# Minibinder mutations against a Woesearchaeota glycosyl transferase family 28 domain protein

The target was the glycosyl transferase family 28 C-terminal domain-containing protein from Candidatus Woesearchaeota archaeon.

Target sequence: MKIKLNSKNKVKTEKEKTIFVTVGNGKFDQLMIKIDELIERKVITNRVIAQIGLGEYKPKHFQFFTFQDSLEDHYKKADLVISHGGPGTVFEVLRLKRKLIALPNRDRTDPRHQVEYLQAISQESAALLYCNSVEELGQKLIEAKQFKFKSYCQPSCTIHQEIIKFLEK

Starting binder sequence: MDLKEVLEEAVEAIEDIRKSGNKPSEEELDKMFDAFFKLKKIMEIELGEKIPKNFSEQLYLFSQNQEIQKELLKAIKKKLKKLNQ

Folding the sequences together gives this model.
Amino acid sequence: MKIKLNSKNKVKTEKEKTIFVTVGNGKFDQLMIKIDELIERKVITNRVIAQIGLGEYKPKHFQFFTFQDSLEDHYKKADLVISHGGPGTVFEVLRLKRKLIALPNRDRTDPRHQVEYLQAISQESAALLYCNSVEELGQKLIEAKQFKFKSYCQPSCTIHQEIIKFLEK
Amino acid sequence: MDLKEVLEEAVEAIEDIRKSGNKPSEEELDKMFDAFFKLKKIMEIELGEKIPKNFSEQLYLFSQNQEIQKELLKAIKKKLKKLNQ
């Protein structure tokens, strides 16, 4: 089979590379608006599918849904995941060893824990790219093409021991 | 910030997590994180030192382990009984 006449198959394979976007159960309309803008500007040429959660903004240029029982198939099919900073989402993507750009959801009342741990994982392990704001997303997408994502190595849990010691004083 | 109230919030959050097994929702995780970040502040004030920067990672790992949840619940409930005396 000649690849040049089967450029259709090659092009479909390249165009089927997917960015999956998720904000969990929350609302992060500014992320969805930015992704539409980046598609319009051709910074994003991949197929995009998004979980918009409770978002009110309706994407113009990509497929979306509100909730599904499991996102695992979406993560496994995606070449890159873009997510809010919710820990359930972030650690599930890292466990599945998918490339991740993660942003704190600044539309939440208090995103401080999201910023703290996302920066730590990004800086110390390179398991994800931290994106501080939606305004930086275009640059982070360019950076991700060359970034060498490392496998996330999960440490053992010891925090309960520290809390118990505190409580027993 | 009242230690008793924060510990009561932590018990409720952990018990909600335990009902979901090892697949808590983001809402359940956020509730637990909120309670435990309040507890972290109390601990830092009383200990006079910063709690390790991987606190959020540790909380996520905690949410995945029924045995250590049970262990911490026992200690918290014992402390709450003393605070109610």
């Amino acid at each position: 089979m000649k690849i040049k006449l089967n450029s259709k198959n090659k092009v479909k394979t390249e165009k089927e590379k997917t960015i999956f976007v998720t904000v969990g159960n929350g609302k992060f309309d500014q992320l969805m608006i930015k992704i539409d803008e980046l598609i319009e500007r051709k910074v994003i040429t991949n197929r995009v599918i998004a979980q918009i959660g409770l978002g009110e903004y309706k994407p113009k240029h990509f497929q979306f849904f509100t909730f599904q029982d499991s996102l695992e198939d979406h993560y496994k099919k995606a070449d890159l995941v873009i997510s809010h900073g919710g820990p359930g989402t972030v650690f599930e993507v890292l466990r599945l060893k998918r490339k991740l750009i993660a942003l704190p959801n600044r539309d939440r009342t208090d995103p401080r824990h999201q910023v703290e741990y996302l920066q730590a994982i990004s800086q110390e392990s390179a398991a994800l790219l931290y994106c501080n704001s939606v305004e930086e997303l275009g640059q982070k997408l360019i950076e991700a093409k060359q970034f060498k994502f490392k496998s996330y190595c999960q440490p053992s849990c010891t925090i309960h021991q520290e809390i118990i010691k505190f409580l027993e004083k | 910030m009242d230690l008793k109230e924060v510990l009561e919030e932590a018990v409720e959050a952990i018990e909600d997590i335990r009902k979901s097994g090892n697949k808590p929702s983001e809402e359940e995780l956020d509730k637990m994180f909120d309670a435990f970040f309040k507890l972290k502040k109390i601990m830092e004030i009383e200990l006079g030192e910063k709690i390790p920067k991987n606190f959020s990672e540790q909380l996520y790992l905690f949410s995945q382990n029924q045995e250590i949840q049970k262990e911490l619940l026992k200690a918290i409930k014992k402390k709450l009984k003393k605070l109610n005396q």

All structures and effects on binding were computed, not measured.

## The binder's central loop and helix 2

The first mutant, P52S, was predicted to bind about as well as the starting design, which remained the reference. The binder's Pro52, in the loop between helices 2 and 3, had no steady target contact, and serine only grazed target Glu162. Little appeared to depend on this side chain in that pose.

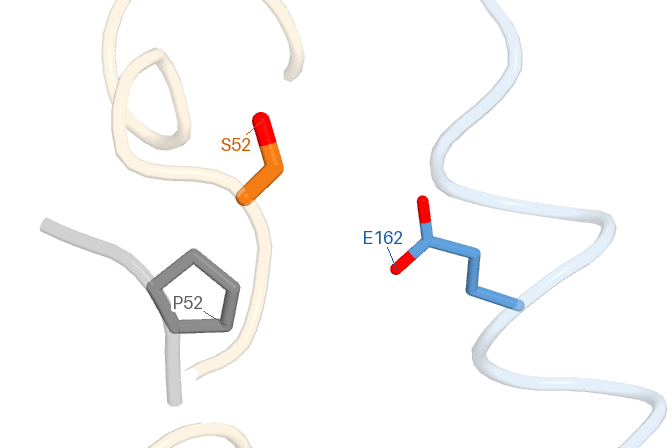
P52S beside target Glu162, with the old side chain in gray, the new one in orange and the target in blue. Dashes in these pictures mark polar contacts in a single prediction; a bond that most other predictions lack is treated as absent in the text.

D30E, in helix 2, left predicted affinity essentially unchanged and was not kept. Like aspartate, the longer glutamate formed a salt bridge with target Arg108. It also packed against Pro87 and hydrogen-bonded to Gln114 of the target, but these additions brought no evident benefit.

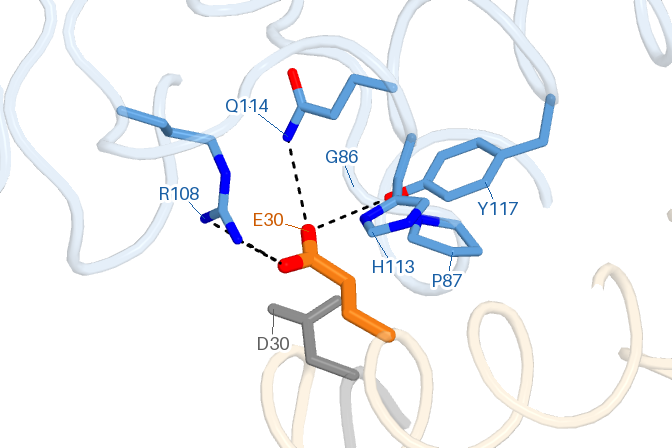
D30E with target Pro87, Arg108, His113, Gln114 and Tyr117.

## Helices 3 and 4 and neighboring contacts in helix 2

With Q58I in helix 3 and I68R in helix 4, predicted affinity was lower. The binder's Gln58 had hydrogen-bonded to the target backbone at Ser156, Thr158 and Ile159, and to the Thr158 side chain. Isoleucine packed in the same area but could not make those bonds. Arg68 stayed against target His160 and traded packing on Cys157 for a hydrogen bond to its backbone. Losing the glutamine's bonds was a plausible cause, though neither mutation was tested alone.

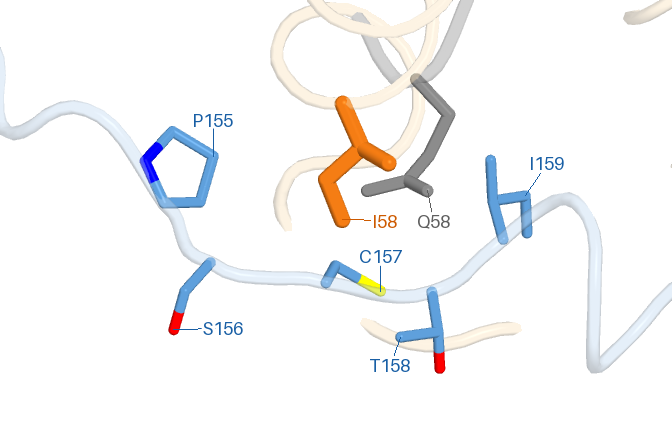
Q58I along the target stretch from Pro155 to Ile159.

Pairing E26F with I68A made no appreciable difference to predicted binding, and the reference stood. In helix 2, Glu26 had hydrogen-bonded to target Gly88 and Thr89, whereas phenylalanine lay against target Gly24, Asn25 and Leu71. Ala68 retained contact with target His160 but not Cys157. The new packing may have offset the lost hydrogen bonds, or one mutation may have masked the other.

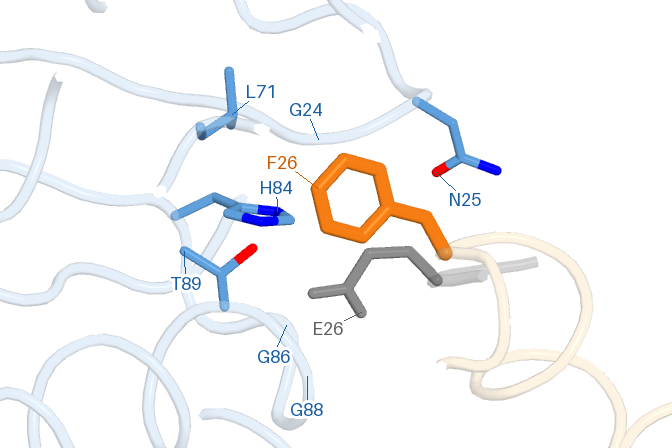
E26F among target Gly24, Asn25, Leu71, His84, Gly86, Gly88 and Thr89.

The mutant combining E57Q and I68A was predicted to bind better and became the reference. In helix 3, Gln57 preserved the glutamate's packing on target Phe91, Tyr152 and Pro155 and its hydrogen bond to Tyr152. It added a bond to the target's Cys153 backbone, while its own backbone bonded to target Glu124. An amide can donate hydrogen bonds and carries no charge, which may suit this largely nonpolar patch better than a carboxylate.

Ala68 again touched only target His160, and the binder's Phe33 and Phe37 now rested on target Tyr117. Neither mutation was isolated, so the gain belonged to the pair.

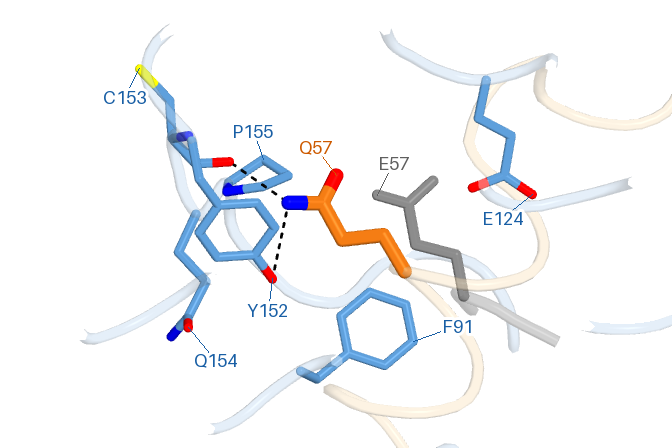
E57Q with target Phe91, Glu124, Tyr152, Cys153 and Pro155.

Two helix 3 mutations, F55M and L61M, together lowered predicted affinity. Met55 still packed on target Ile159 but lacked the backbone hydrogen bond that Phe55 had made to target Glu124. Met61 met the same target residues as leucine: Gln154, Pro155 and Cys157. The more flexible methionines may have held helix 3 less firmly, though their separate effects were unknown.

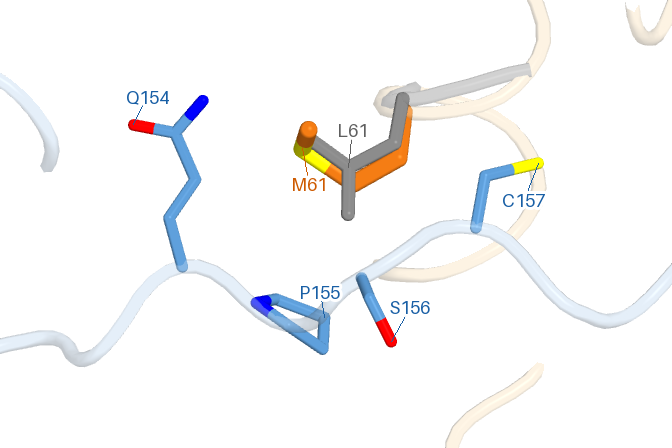
L61M against target Gln154, Pro155, Ser156 and Cys157.

F36L with F55I was predicted to bind far worse. In helix 2, Phe36 had packed on target Ile163, which the smaller leucine scarcely reached. Ile55, like methionine before it, kept target Ile159 and lost the backbone bond to Glu124. The binder's Lys40 gained contacts nearby, including a salt bridge to target Glu162, while its Glu26 lost those with Gly86 and Gly88. Removing both rings probably altered how the helices sat on the target.

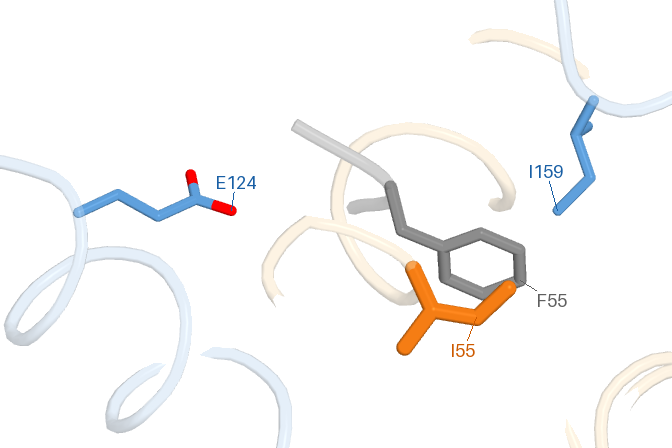
F55I with target Glu124 and Ile159.

## The loop between helices 2 and 3

P52S, now made in the reference carrying Gln57 and Ala68, gave a much lower predicted affinity. Here Pro52 packed on target Ile159, whereas serine again only brushed Glu162. The binder's Glu49 also lost its packing on target Phe166 and its salt bridge to Lys169. Proline seemed to matter once the loop lay against the target, which would explain why the same mutation had been harmless in the starting design.

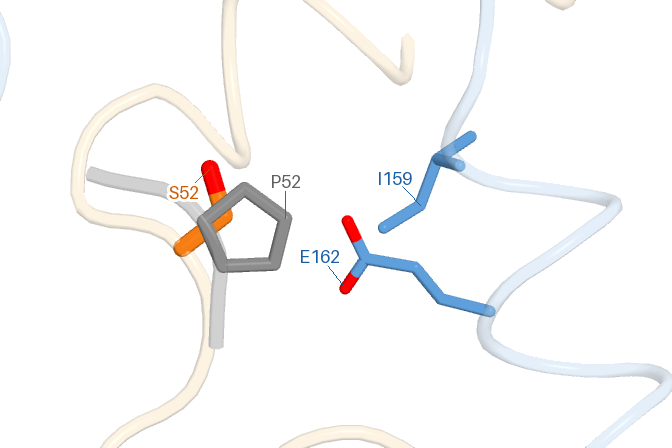
P52S near target Ile159 and Glu162.

Predicted affinity also fell sharply with K50P. Neither lysine nor proline made a steady target contact at this position, but the neighbors suffered: Glu49 let go of target Phe166 and Lys169, and Pro52 left target Ile159. Proline restricts the backbone and may have prevented the loop shape that supported those contacts.

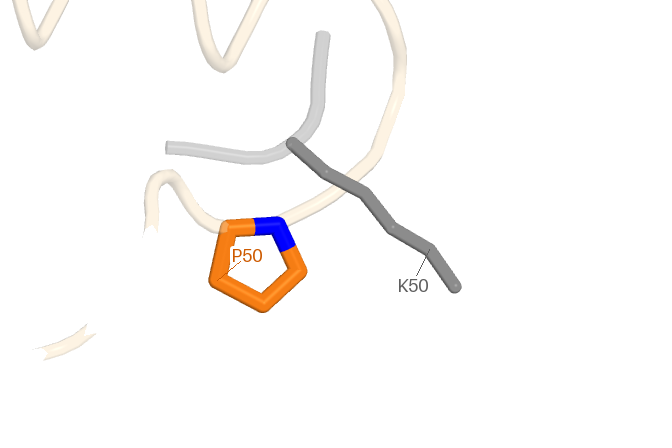
K50P, with the old binder superimposed on the new pose and no target residue close enough to be drawn.

The K53F mutant was predicted to bind much worse. Lys53 had made only glancing contact with target Glu124, and phenylalanine packed against it. Farther away, the binder's Glu26 lost its contacts with target Gly86 and Gly88. An aromatic ring is a poorer partner than lysine for an acidic residue and may have shifted the pose, although the local contacts did not account for so large a drop.

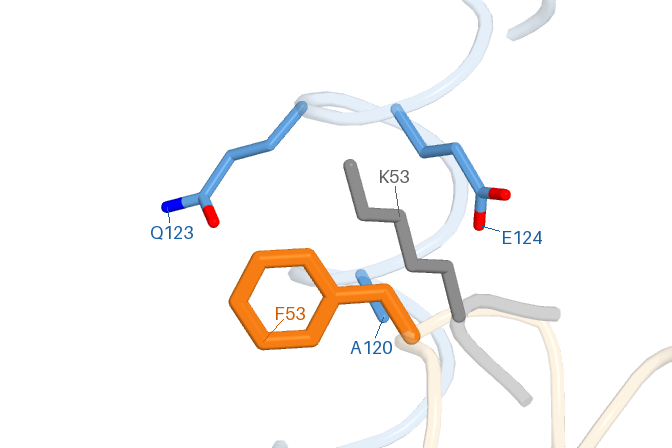
K53F near target Ala120, Gln123 and Glu124, with the old binder superimposed on the new pose.

## Helix 2 and its connection to helix 3

E26D lowered predicted affinity. Aspartate retained the hydrogen bonds to target Gly88 and Thr89 and added one to His84, but no longer packed on Gly88. In the binder's loop, Glu49 and Pro52 lost their hold on target Phe166, Lys169 and Ile159. Making the same bonds with a shorter side chain may have pulled the binder out of position. The earlier E26F mutant, in a different background, had suggested that these bonds were not indispensable.

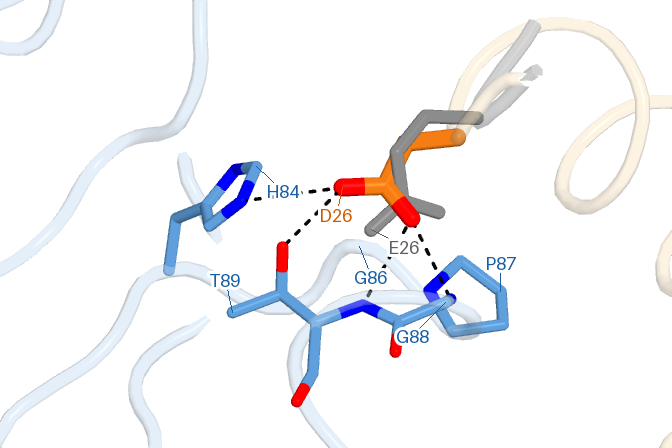
E26D beside target His84, Gly86, Pro87, Gly88 and Thr89.

For F33I, predicted binding was far weaker. The binder's Phe33 had spanned target Pro87 and Tyr117, but isoleucine reached only Pro87. The binder's Phe37 also came away from target Tyr117 and Ala120, and Phe55 lost its backbone bond to Glu124. This single mutation suggested that the ring's reach helped to seat helix 2, and that hydrophobicity alone was not enough.

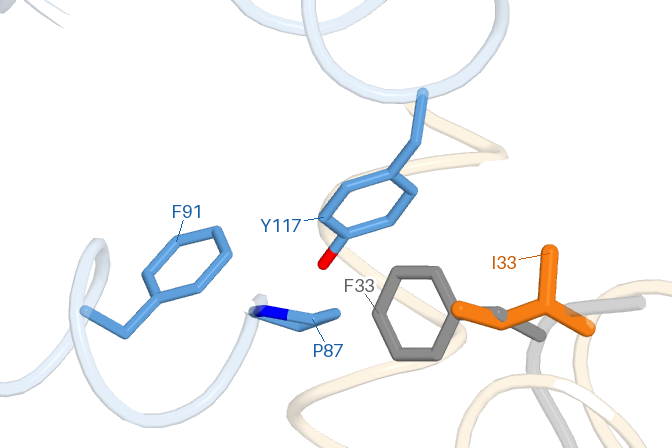
F33I with target Pro87, Phe91 and Tyr117.

E49K in the loop, together with I76L in helix 4, was predicted to bind much worse. Glu49 had packed on target Phe166 and Lys169 and formed a salt bridge with the latter, while Lys49 made no steady contact. Leu76 met target Leu167 just as isoleucine had. The charge reversal beside a target lysine was the likelier cause, but it was not tested separately.

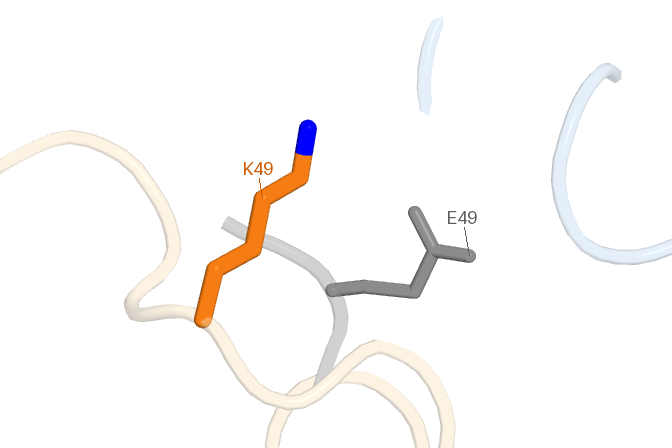
E49K, with the old binder superimposed on the new pose and no target residue near enough to be shown.

D30E, made this time alongside Gln57 and Ala68, raised predicted affinity, and the mutant became the reference. Glu30 kept the aspartate's salt bridge to target Arg108 and its backbone hydrogen bond to Tyr117, and added packing on both Pro87 and Tyr117. The binder's Glu26 also gained contact with Pro87. In the starting design, D30E had not produced packing on Tyr117, so the extra methylene may have helped only once helix 2 sat against that ring.

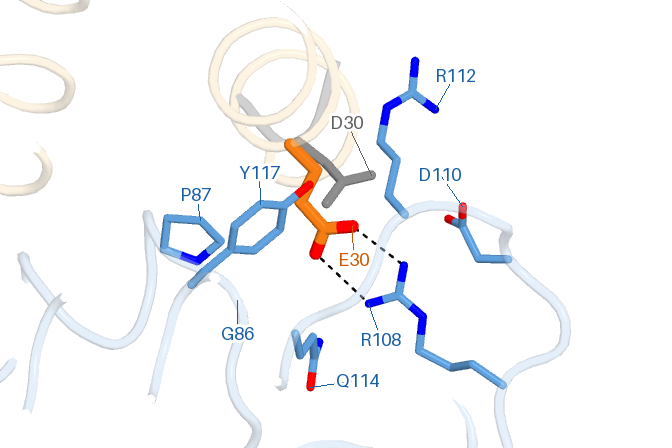
D30E with target Pro87, Arg108, Gln114 and Tyr117.

N54D in the loop and S56F in helix 3 gave a mutant predicted to bind worse, and it was set aside. Asp54 placed a negative charge near target Glu124. Ser56 had packed on target Phe91 and hydrogen-bonded to Glu124. Phenylalanine kept only the backbone bond and spread over target Tyr117, Ala120, Ile121 and Glu124. Meanwhile, the binder's Phe37 lost target Glu116 and Ala120, and Lys41 lost its salt bridge to Glu116. Crowding by the ring, charge repulsion or both could have been responsible.

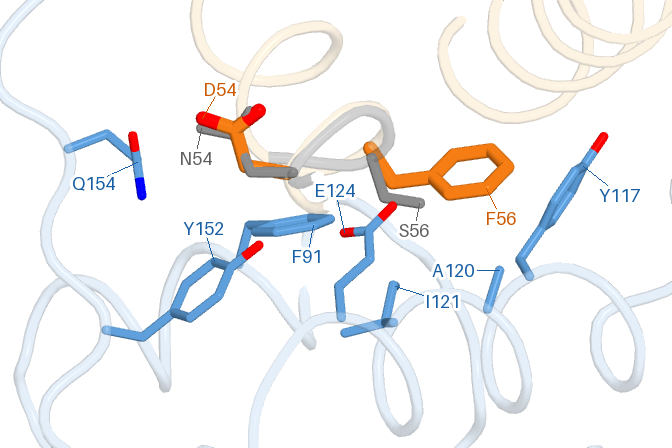
S56F and N54D with target Phe91, Tyr117, Ala120, Ile121 and Glu124.

## What the target wants from a binder

The best design carried D30E, E57Q and I68A, and was predicted to bind far better than the starting design.

Final binder sequence: MDLKEVLEEAVEAIEDIRKSGNKPSEEELEKMFDAFFKLKKIMEIELGEKIPKNFSQQLYLFSQNQEAQKELLKAIKKKLKKLNQ

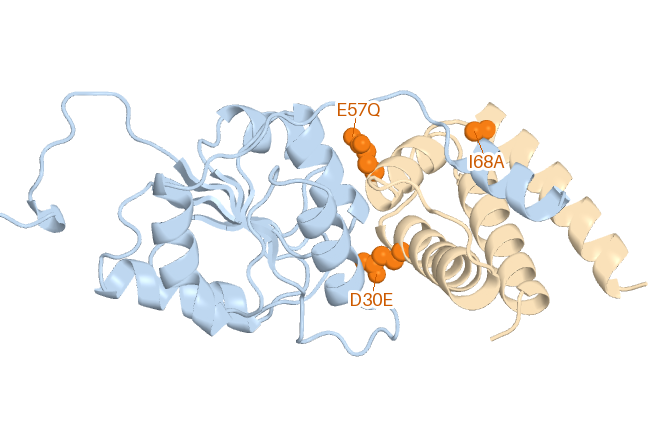
The final complex, with the target in pale blue, the binder in pale orange and the side chains that differ from the start as orange spheres.

Around target Pro87, Arg108 and Tyr117, the predictions favored a long acidic side chain at binder position 30 and an aromatic ring at 33, with Phe37 packing alongside. At position 26, beside target Gly88 and Thr89, glutamate was preferred to aspartate.

In helix 3, they favored neutral amides at 57 and 58 that could hydrogen-bond to the target backbone at Cys153 and from Ser156 to Ile159, and a small polar residue at 56 beside target Glu124. The target's hydrophobic surface at Ile159, Ile163, Phe166 and Leu167 was covered by nonpolar binder residues, including Phe36, Met43, Leu47, Phe55, Leu72 and Ile76. Alanine sufficed at 68. The evidence for positions 36, 55, 56, 57, 58 and 68 came from paired mutations and was less certain.

In the loop, the predictions favored Pro52 against target Ile159 and, more tentatively, an acid at 49 facing target Lys169. They argued against proline at 50, phenylalanine at 53, and smaller or more flexible replacements for the phenylalanines tested. Added local contacts were no guarantee of higher predicted affinity, and both P52S and D30E showed that a mutation's effect could change with the rest of the binder.